# Swaps in a 74-residue minibinder against a DUF402 domain protein

## Target and site

The target is a DUF402 domain-containing protein from Chloroflexota, and the chain shown may be only one domain of it. The DUF label marks a protein family that was defined before its function was known.

Target sequence: MKPGDVIWVRVFKADGSTHRWWQAVVESADADCVITYAKAGNQVFHNPNRFRKPVFFQKYDIRSYYWPGRRYDFLEVYWPDGRLHELYADITSPVEVLADEVRFVDHELDVQMYAGKPPLIVDQDEFAEAAQEYHYTDDFMAVCNAQAEALLPLMAHWQPVGIQTSGEPATGPDS

The binder is a helical minibinder that is altered step by step, each mutant being built on the best design so far.

Starting binder sequence: GPKPGETDEERRARIQKFGRRALKVAVMYADVDEEYLSALIASGEKADLKIAALALADYFSPEEKADIMEFTNQ

Backbone model:
Amino acid sequence: MKPGDVIWVRVFKADGSTHRWWQAVVESADADCVITYAKAGNQVFHNPNRFRKPVFFQKYDIRSYYWPGRRYDFLEVYWPDGRLHELYADITSPVEVLADEVRFVDHELDVQMYAGKPPLIVDQDEFAEAAQEYHYTDDFMAVCNAQAEALLPLMAHWQPVGIQTSGEPATGPDS
Amino acid sequence: GPKPGETDEERRARIQKFGRRALKVAVMYADVDEEYLSALIASGEKADLKIAALALADYFSPEEKADIMEFTNQ
Repeated sequence: MKPGDVIWVRVFKADGSTHRWWQAVVESADADCVITYAKAGNQVFHNPNRFRKPVFFQKYDIRSYYWPGRRYDFLEVYWPDGRLHELYADITSPVEVLADEVRFVDHELDVQMYAGKPPLIVDQDEFAEAAQEYHYTDDFMAVCNAQAEALLPLMAHWQPVGIQTSGEPATGPDS
Repeated sequence: GPKPGETDEERRARIQKFGRRALKVAVMYADVDEEYLSALIASGEKADLKIAALALADYFSPEEKADIMEFTNQ
């Protein structure tokens, strides 16, 4: 992966079924982290068994951070005008970074921080339902909850980068 | 339709669950009043659930939408 590459991000449920997937542009990539940017209007595909029209379009610009092997992703979510909407983290299986895609399971537990508000662990009711449906052990739930707790101070001290500025206009000799 | 042995209270809770999942998706893609719709879903009143279901119509499966409309039109 290198800056400018278009990659797939694929999110699964704990039973191995697909949940949602989209393409994003690599902003930077090294052995430690892949950072992607997807602009408002980007298509997001959802499992067709879940929705009548399973293709949606992003409302926000989203910068995403994927650290191989970490049990979370991390998102900076912006209105297209550049205002920070929120920071968001999904609690996941260890994030897998492949040559042309990123993969993980979403465990239905999340950490969210609206701009100007403190971070909160959210979706605990969905996490409890997922635990029953997918038979999460108490030890596994403890791992997920500990990861969510660890994200609270990380998110509170995070310095958002800001929206991706438009590239220079195509004003070269041939434009 | 209701599931075998499902009470009206259990059916309401299941429909509220459909509503919460739909709202979570809708806030990612549409300009919806999350606080307002969340309150309608939480009330569990058939009239409120119907308003929320119509606002969130694109975010249900066909089976869920049919079940919600059957329940809320009774």

The site on the target combines three kinds of surface. Acidic residues, including Asp123 and Glu129, face the binder's helix 1. A strand region offers Val44, His46, Phe56, Phe57 and Gln58. A loop carries the basic residues Arg50, Arg52 and Lys59, along with Phe51.

In the starting model, binder residues Lys17, Arg21 and Lys24 form salt bridges with the acidic group. Binder Tyr29 sits against the strand region, and binder Tyr59 lies against target Phe56. Binder Ser61 and Glu64 both engage target Arg50.

All structures and binding outcomes here are computed estimates; none has been measured.

## 1. Mutant 1: E64Q

This swap is in helix 4 of the binder. Predicted affinity increases, and the mutant becomes the best design so far. Glu64 forms a salt bridge with target Arg50, while Gln64 has no lasting contact with the target. Elsewhere, binder Asp58 gains a salt bridge with target Arg52. That new pairing may compensate for the lost one, but the contacts do not fully explain a net gain.

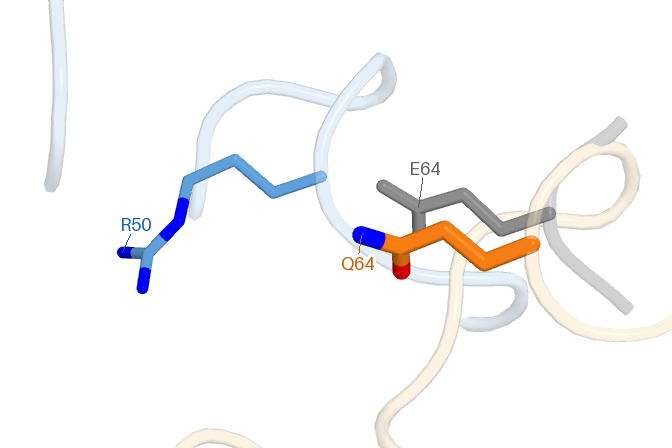
Close-up of E64Q, with the old side chain in gray, the new one in orange and target residue Arg50 in blue. The close-ups each come from a single predicted structure, whose polar contacts are dashed; the discussion ignores those that don't recur across predictions.

## 2. Mutant 2: S61V

The swap falls in the binder loop just before helix 4. Predicted binding is weaker, so the best design so far is kept. Ser61 shares a backbone-to-backbone hydrogen bond with target Arg50. Val61 loses it and only rests against that residue. Binder Lys65 also ends up close to target Arg52, a like charge. The lost hydrogen bond and this repulsion plausibly both contribute.

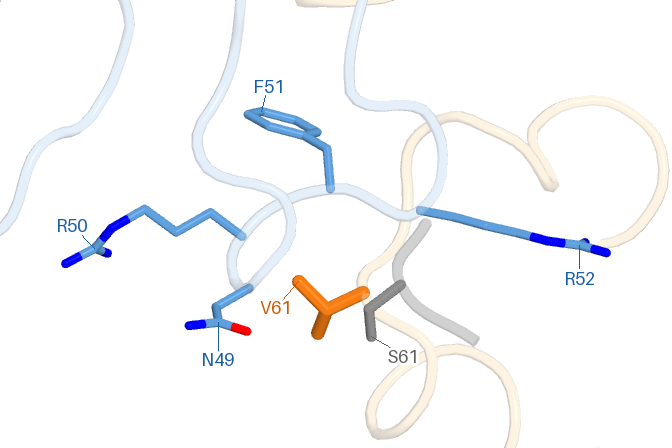
Close-up of S61V with target residues Asn49, Arg50, Phe51 and Arg52.

## 3. Mutant 3: F60Q

Position 60 is in the same binder loop. The swap is predicted to be harmless, with binding essentially unchanged, and the best design so far stands. Phe60 and Gln60 both keep a backbone-to-backbone hydrogen bond with target Arg52. Since the backbone makes this contact, the side chain probably matters little here. Binder Lys24 loses a salt bridge with target Asp110, without a visible cost.

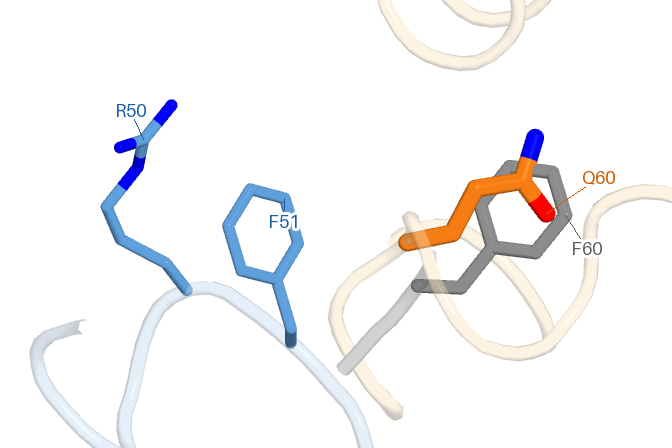
Close-up of F60Q with target residues Arg50 and Phe51.

## 4. Mutant 4: Y59F

This swap removes only the hydroxyl group from a loop tyrosine of the binder. By the model, the mutant is about as likely to bind as before, and it is not carried forward. Tyr59 and Phe59 both lie against target Phe56. The aromatic ring therefore appears to do the work at this position, with the hydroxyl dispensable.

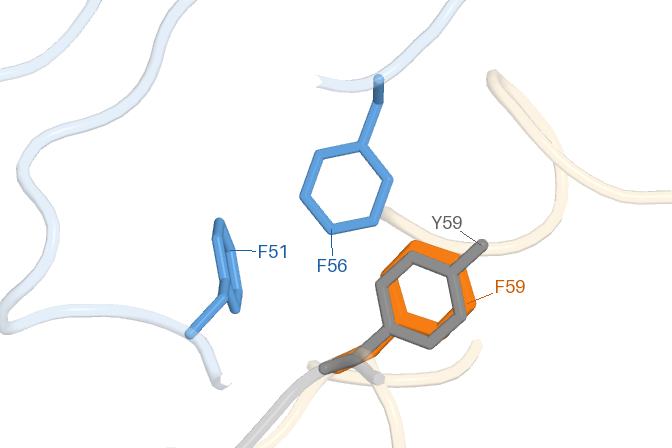
Close-up of Y59F with target residues Phe51 and Phe56.

## 5. Mutant 5: D58S and S61R

Two swaps are made together in the binder loop. The mutant is much less likely to bind, by the model, and the best design so far is unchanged. Before the swaps, Asp58 forms a salt bridge with target Arg52 and touches target Lys53, while Ser61 has its backbone hydrogen bond with target Arg50. Afterwards, neither new residue is placed with enough certainty to read its contacts. Losing an acid and adding a base beside a basic loop is a plausible cause, but the two effects cannot be separated.

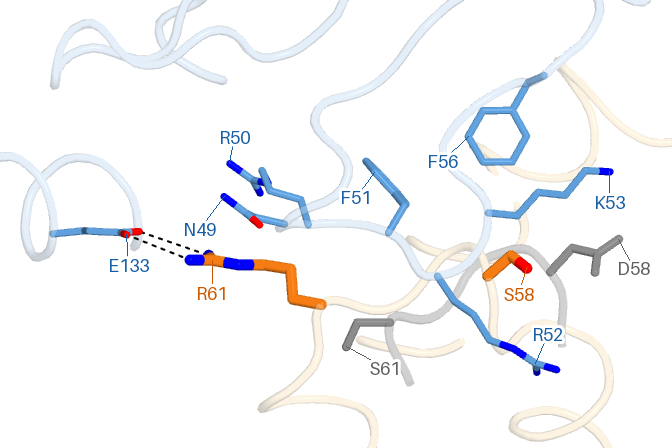
Close-up of D58S and S61R with target residues Asn49, Arg50, Phe51, Arg52, Lys53, Phe56 and Glu133.

## 6. Mutant 6: V27R and K65F

One swap is in helix 1 of the binder and the other in helix 4. Together they are predicted to be helpful, and both are carried forward in the new best design so far. Val27 only grazes target Lys59 and Tyr60, whereas Arg27 forms a salt bridge with target Glu86. Lys65 has no lasting contact, whereas Phe65 lies against target Arg52. Matching a base to an acid, and removing a base from near Arg52, both suit the local charges, though the pair does not show which swap matters more.

Around them, binder Pro62 also settles against Arg52. Binder Asp58 exchanges its salt bridge with Arg52 for a backbone hydrogen bond, and binder Ala30 loses its hydrogen bond to target Lys59.

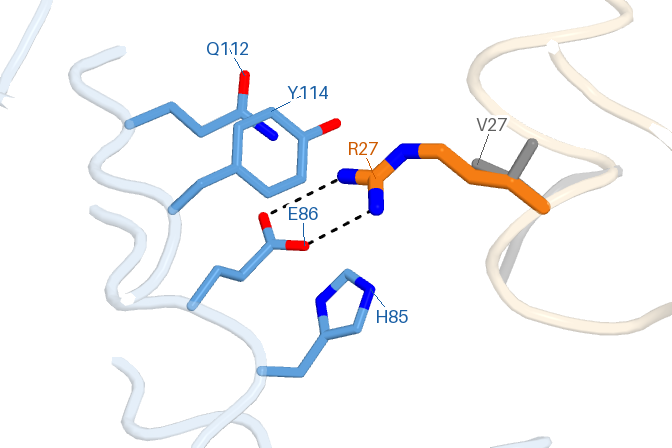
Close-up of V27R with target residues His85, Glu86, Gln112 and Tyr114.

## 7. Mutant 7: Y29L

This swap is near the end of helix 1 in the binder. It is predicted to be strongly harmful, and the best design so far remains in place. Tyr29 reaches target Val44, His46, Phe56, Phe57 and Gln58, and hydrogen-bonds to His46. Leu29 keeps only Val44 and Phe56. A smaller side chain with no ring or polar group probably cannot replace that combination of contacts.

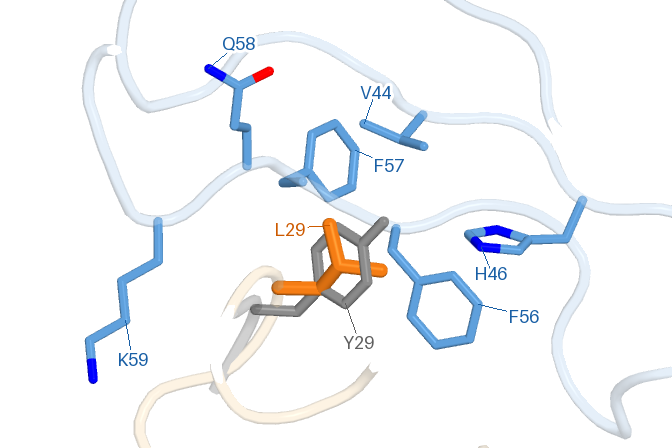
Close-up of Y29L with target residues Val44, His46, Phe56, Phe57, Gln58 and Lys59.

## 8. Mutant 8: Y59G

Here the loop tyrosine of the binder loses its whole side chain. Predicted affinity decreases sharply, and the swap is dropped. Tyr59 covers target Phe56, while Gly59 has only a marginal contact with target Phe51. Binder Val25 moves onto Phe56, but binder Tyr29 loses its hydrogen bond to target His46 and binder Asp58 loses its backbone bond with target Arg52. The missing ring is the likely origin of the damage.

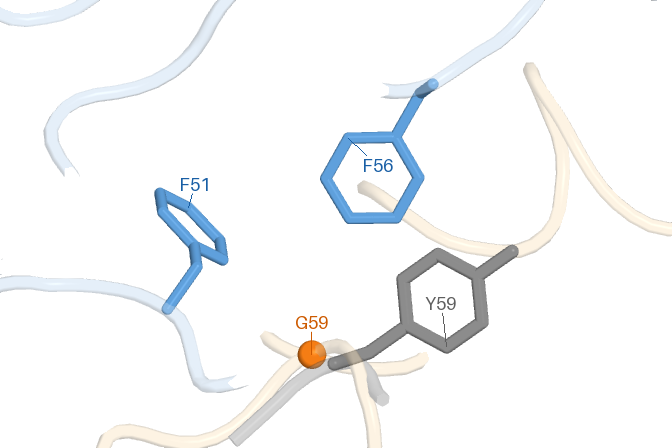
Close-up of Y59G with target residues Phe51 and Phe56.

## 9. Mutant 9: R21I and R27F

Both swaps replace a helix 1 arginine of the binder with a hydrophobic residue. Predicted binding is far weaker, leaving the best design so far as it was. Arg21 pairs with target Glu126, and Ile21 has no lasting contact. Arg27 pairs with target Glu86, and Phe27 only skims Lys59, Tyr60 and His85 of the target. Binder Lys24 also loses its contact with target Asp123. Losing two positive charges opposite acids is a reasonable explanation, but the share of each swap is unknown.

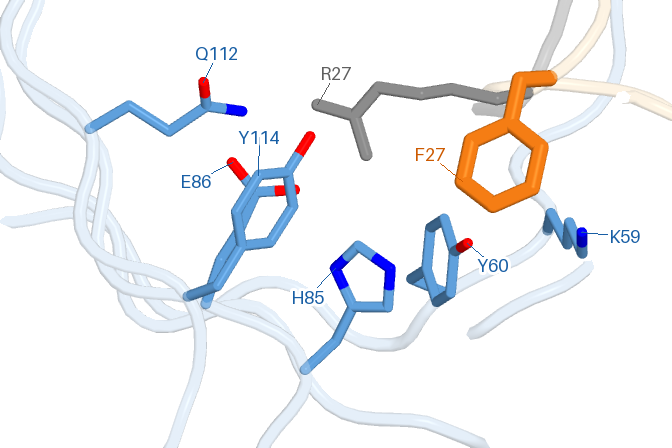
Close-up of R27F with target residues Lys59, Tyr60, His85, Glu86, Gln112 and Tyr114.

## 10. Mutant 10: Y59E

The same loop position of the binder now receives an acid. By the model, this mutant is much less likely to bind, and it is set aside. Glu59 still lies against target Phe56, as Tyr59 does, but binder Tyr29 loses its hydrogen bond to target His46. A charged, non-aromatic side chain is probably a poor partner for a phenylalanine, even when the two remain in contact.

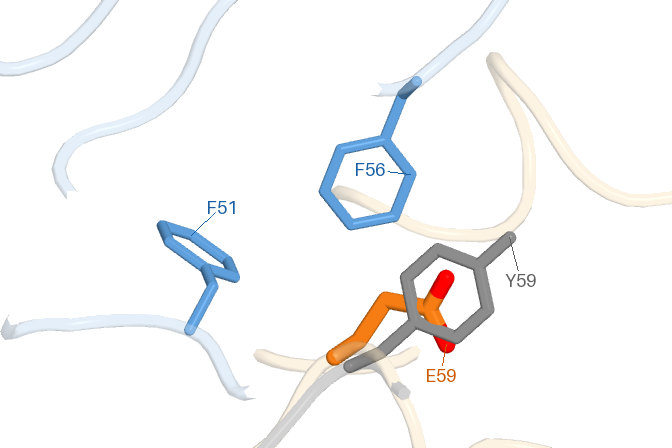
Close-up of Y59E with target residues Phe51 and Phe56.

## 11. Mutant 11: D58Y and Y59R

Two neighboring loop residues of the binder change at once. The combination is predicted to be severely harmful, and neither swap is kept. Asp58 has a backbone hydrogen bond with target Arg52 and touches target Lys53 and Phe56, while Tyr59 covers Phe56. The model does not place the new residues reliably, so their contacts cannot be read. Bringing a positive charge to a basic loop may contribute, though the pair cannot be untangled.

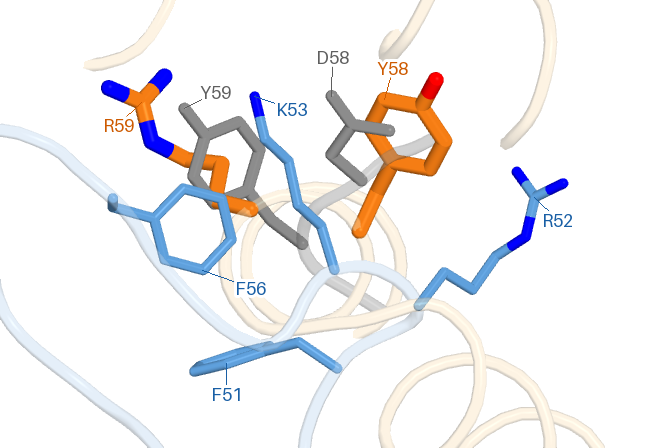
Close-up of D58Y and Y59R, laid onto the earlier design's pose, with target residues Phe51, Arg52, Lys53 and Phe56.

## 12. Mutant 12: A57D

This swap adds an acid to the binder loop. Predicted affinity is practically unchanged, so the best design so far holds. Ala57 makes only slight contact with target Arg52, while Asp57 forms a salt bridge with it. At the same time, binder Phe65 loses its contact with Arg52. One interaction may simply be traded for another on the same target residue.

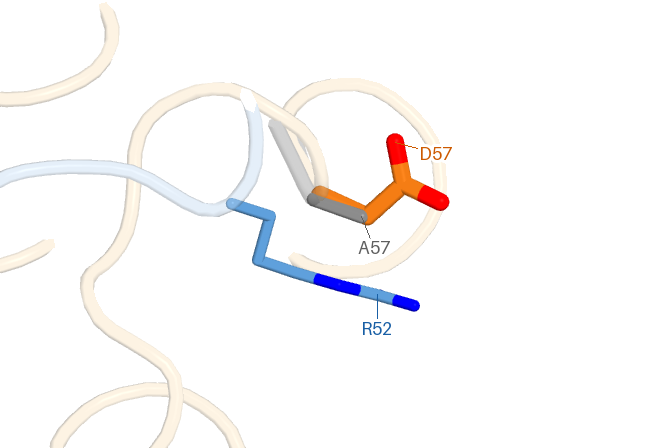
Close-up of A57D with target residue Arg52.

## 13. Mutant 13: A57M

The same loop position of the binder takes a long hydrophobic side chain. The model again sees no real difference, and the swap is not adopted. Met57 lies against target Arg52, where Ala57 has only slight contact, but binder Pro62 and Phe65 both lose their contacts with that arginine. As with the acid, the gain is probably offset by what it displaces.

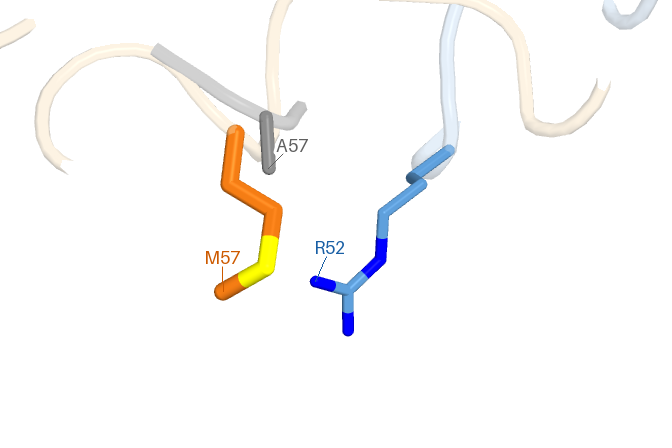
Close-up of A57M with target residue Arg52.

## 14. Mutant 14: K17M and R21E

Both swaps remove a positive charge from helix 1 of the binder, and the second reverses it. Predicted binding is about the same, and the best design so far stays. Lys17 has a salt bridge with target Glu129; Met17 keeps only the contact. Arg21 has one with target Glu126; Glu21 stays close, now as a like charge.

On charge alone, a loss would be expected. Small gains appear elsewhere: binder Met28 meets target Val77, Asp58 bonds through its backbone with Lys53, and Ser61 touches Arg50. Whether these make up the difference is unclear.

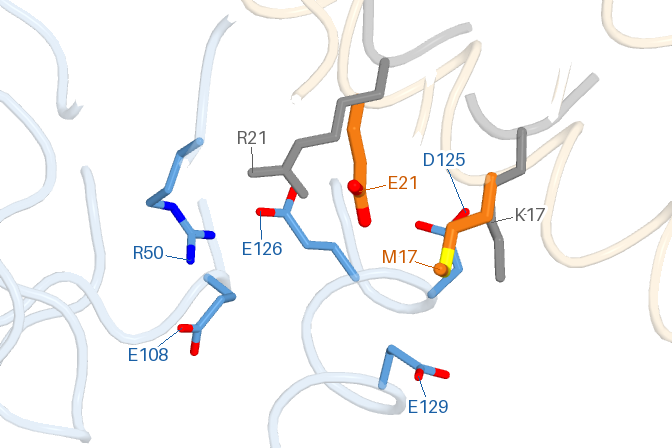
Close-up of R21E and K17M with target residues Arg50, Glu108, Asp125, Glu126 and Glu129.

## 15. Mutant 15: Y29Q and S61M

One swap is in helix 1 of the binder and the other in the loop before helix 4. Predicted affinity is far lower, and the best design so far is retained. Gln29 keeps only target Phe56 from Tyr29's wide set of contacts and loses the hydrogen bond to His46. Met61 touches target Asn49, Arg50 and Phe51 but gives up Ser61's backbone bond with Arg50. Binder Asp31, Asp58 and Phe65 lose contacts too. The loss of the aromatic ring at 29 is a likely factor, although S61M may share the blame.

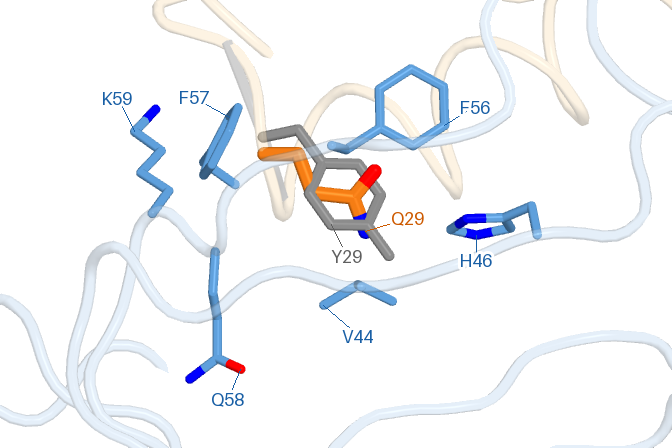
Close-up of Y29Q with target residues Val44, His46, Phe56, Phe57, Gln58 and Lys59.

## 16. Mutant 16: M28W

This swap puts a large aromatic residue in helix 1 of the binder. Predicted binding is stronger, and the mutant becomes the best design so far. The backbone hydrogen bond with target Lys59 is present before and after. Met28 lies against target Tyr60, whereas Trp28 reaches Ile62, Val77 and Tyr88. The larger aromatic surface probably suits this hydrophobic patch better. Binder Lys24 also gains a salt bridge with target Asp125, and binder Ala30 a backbone hydrogen bond to Lys59.

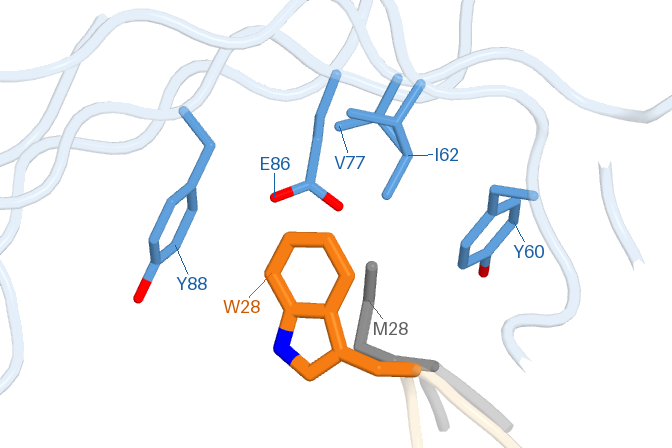
Close-up of M28W with target residues Tyr60, Ile62, Val77, Glu86 and Tyr88.

## The best design overall

Mutant 16 is the best overall. It carries E64Q, V27R, K65F and M28W, and its predicted affinity is far higher than that of the starting design.

Final binder sequence: GPKPGETDEERRARIQKFGRRALKVARWYADVDEEYLSALIASGEKADLKIAALALADYFSPEQFADIMEFTNQ

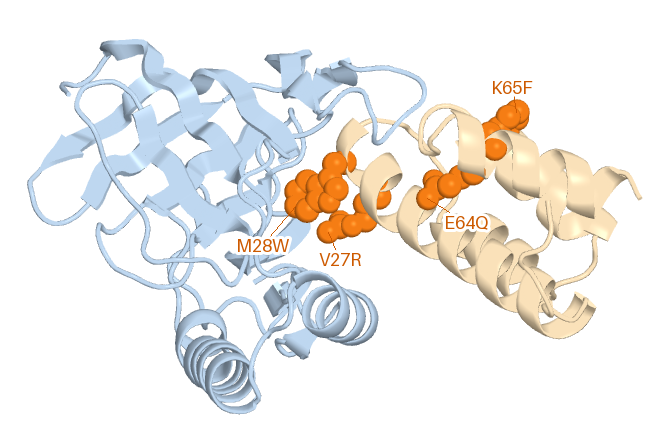
The whole final complex, with the target in pale blue, the binder in pale orange and the side chains that differ from the start as orange spheres.

## What this target wants from a binder

The predictions favor aromatic side chains at three binder positions. Position 29 wants tyrosine, which combines a ring with a hydrogen bond to target His46; leucine fails there alone, and glutamine fails alongside S61M. Position 59 needs a ring against target Phe56: tyrosine and phenylalanine serve equally, while glycine and glutamate are costly. Position 28 favors tryptophan over methionine, over target Ile62, Val77 and Tyr88.

Charge matters, but unevenly. Arginine at 27 suits target Glu86, though it was only gained together with K65F and lost together with R21I. The salt bridges of Lys17 and Arg21 look less essential than they appear, since K17M and R21E together change little.

Near the target's basic loop, the predictions favor keeping serine at 61, where valine is worse. They also favor keeping aspartate at 58, although it was changed only in pairs. Glutamine is preferred to glutamate at 64, for reasons the contacts leave open. Positions 57 and 60 tolerate the changes tried.

The main things to avoid are losing the ring at 29 or 59 and, more tentatively, adding positive charge to the binder loop facing Arg50, Arg52 and Lys53.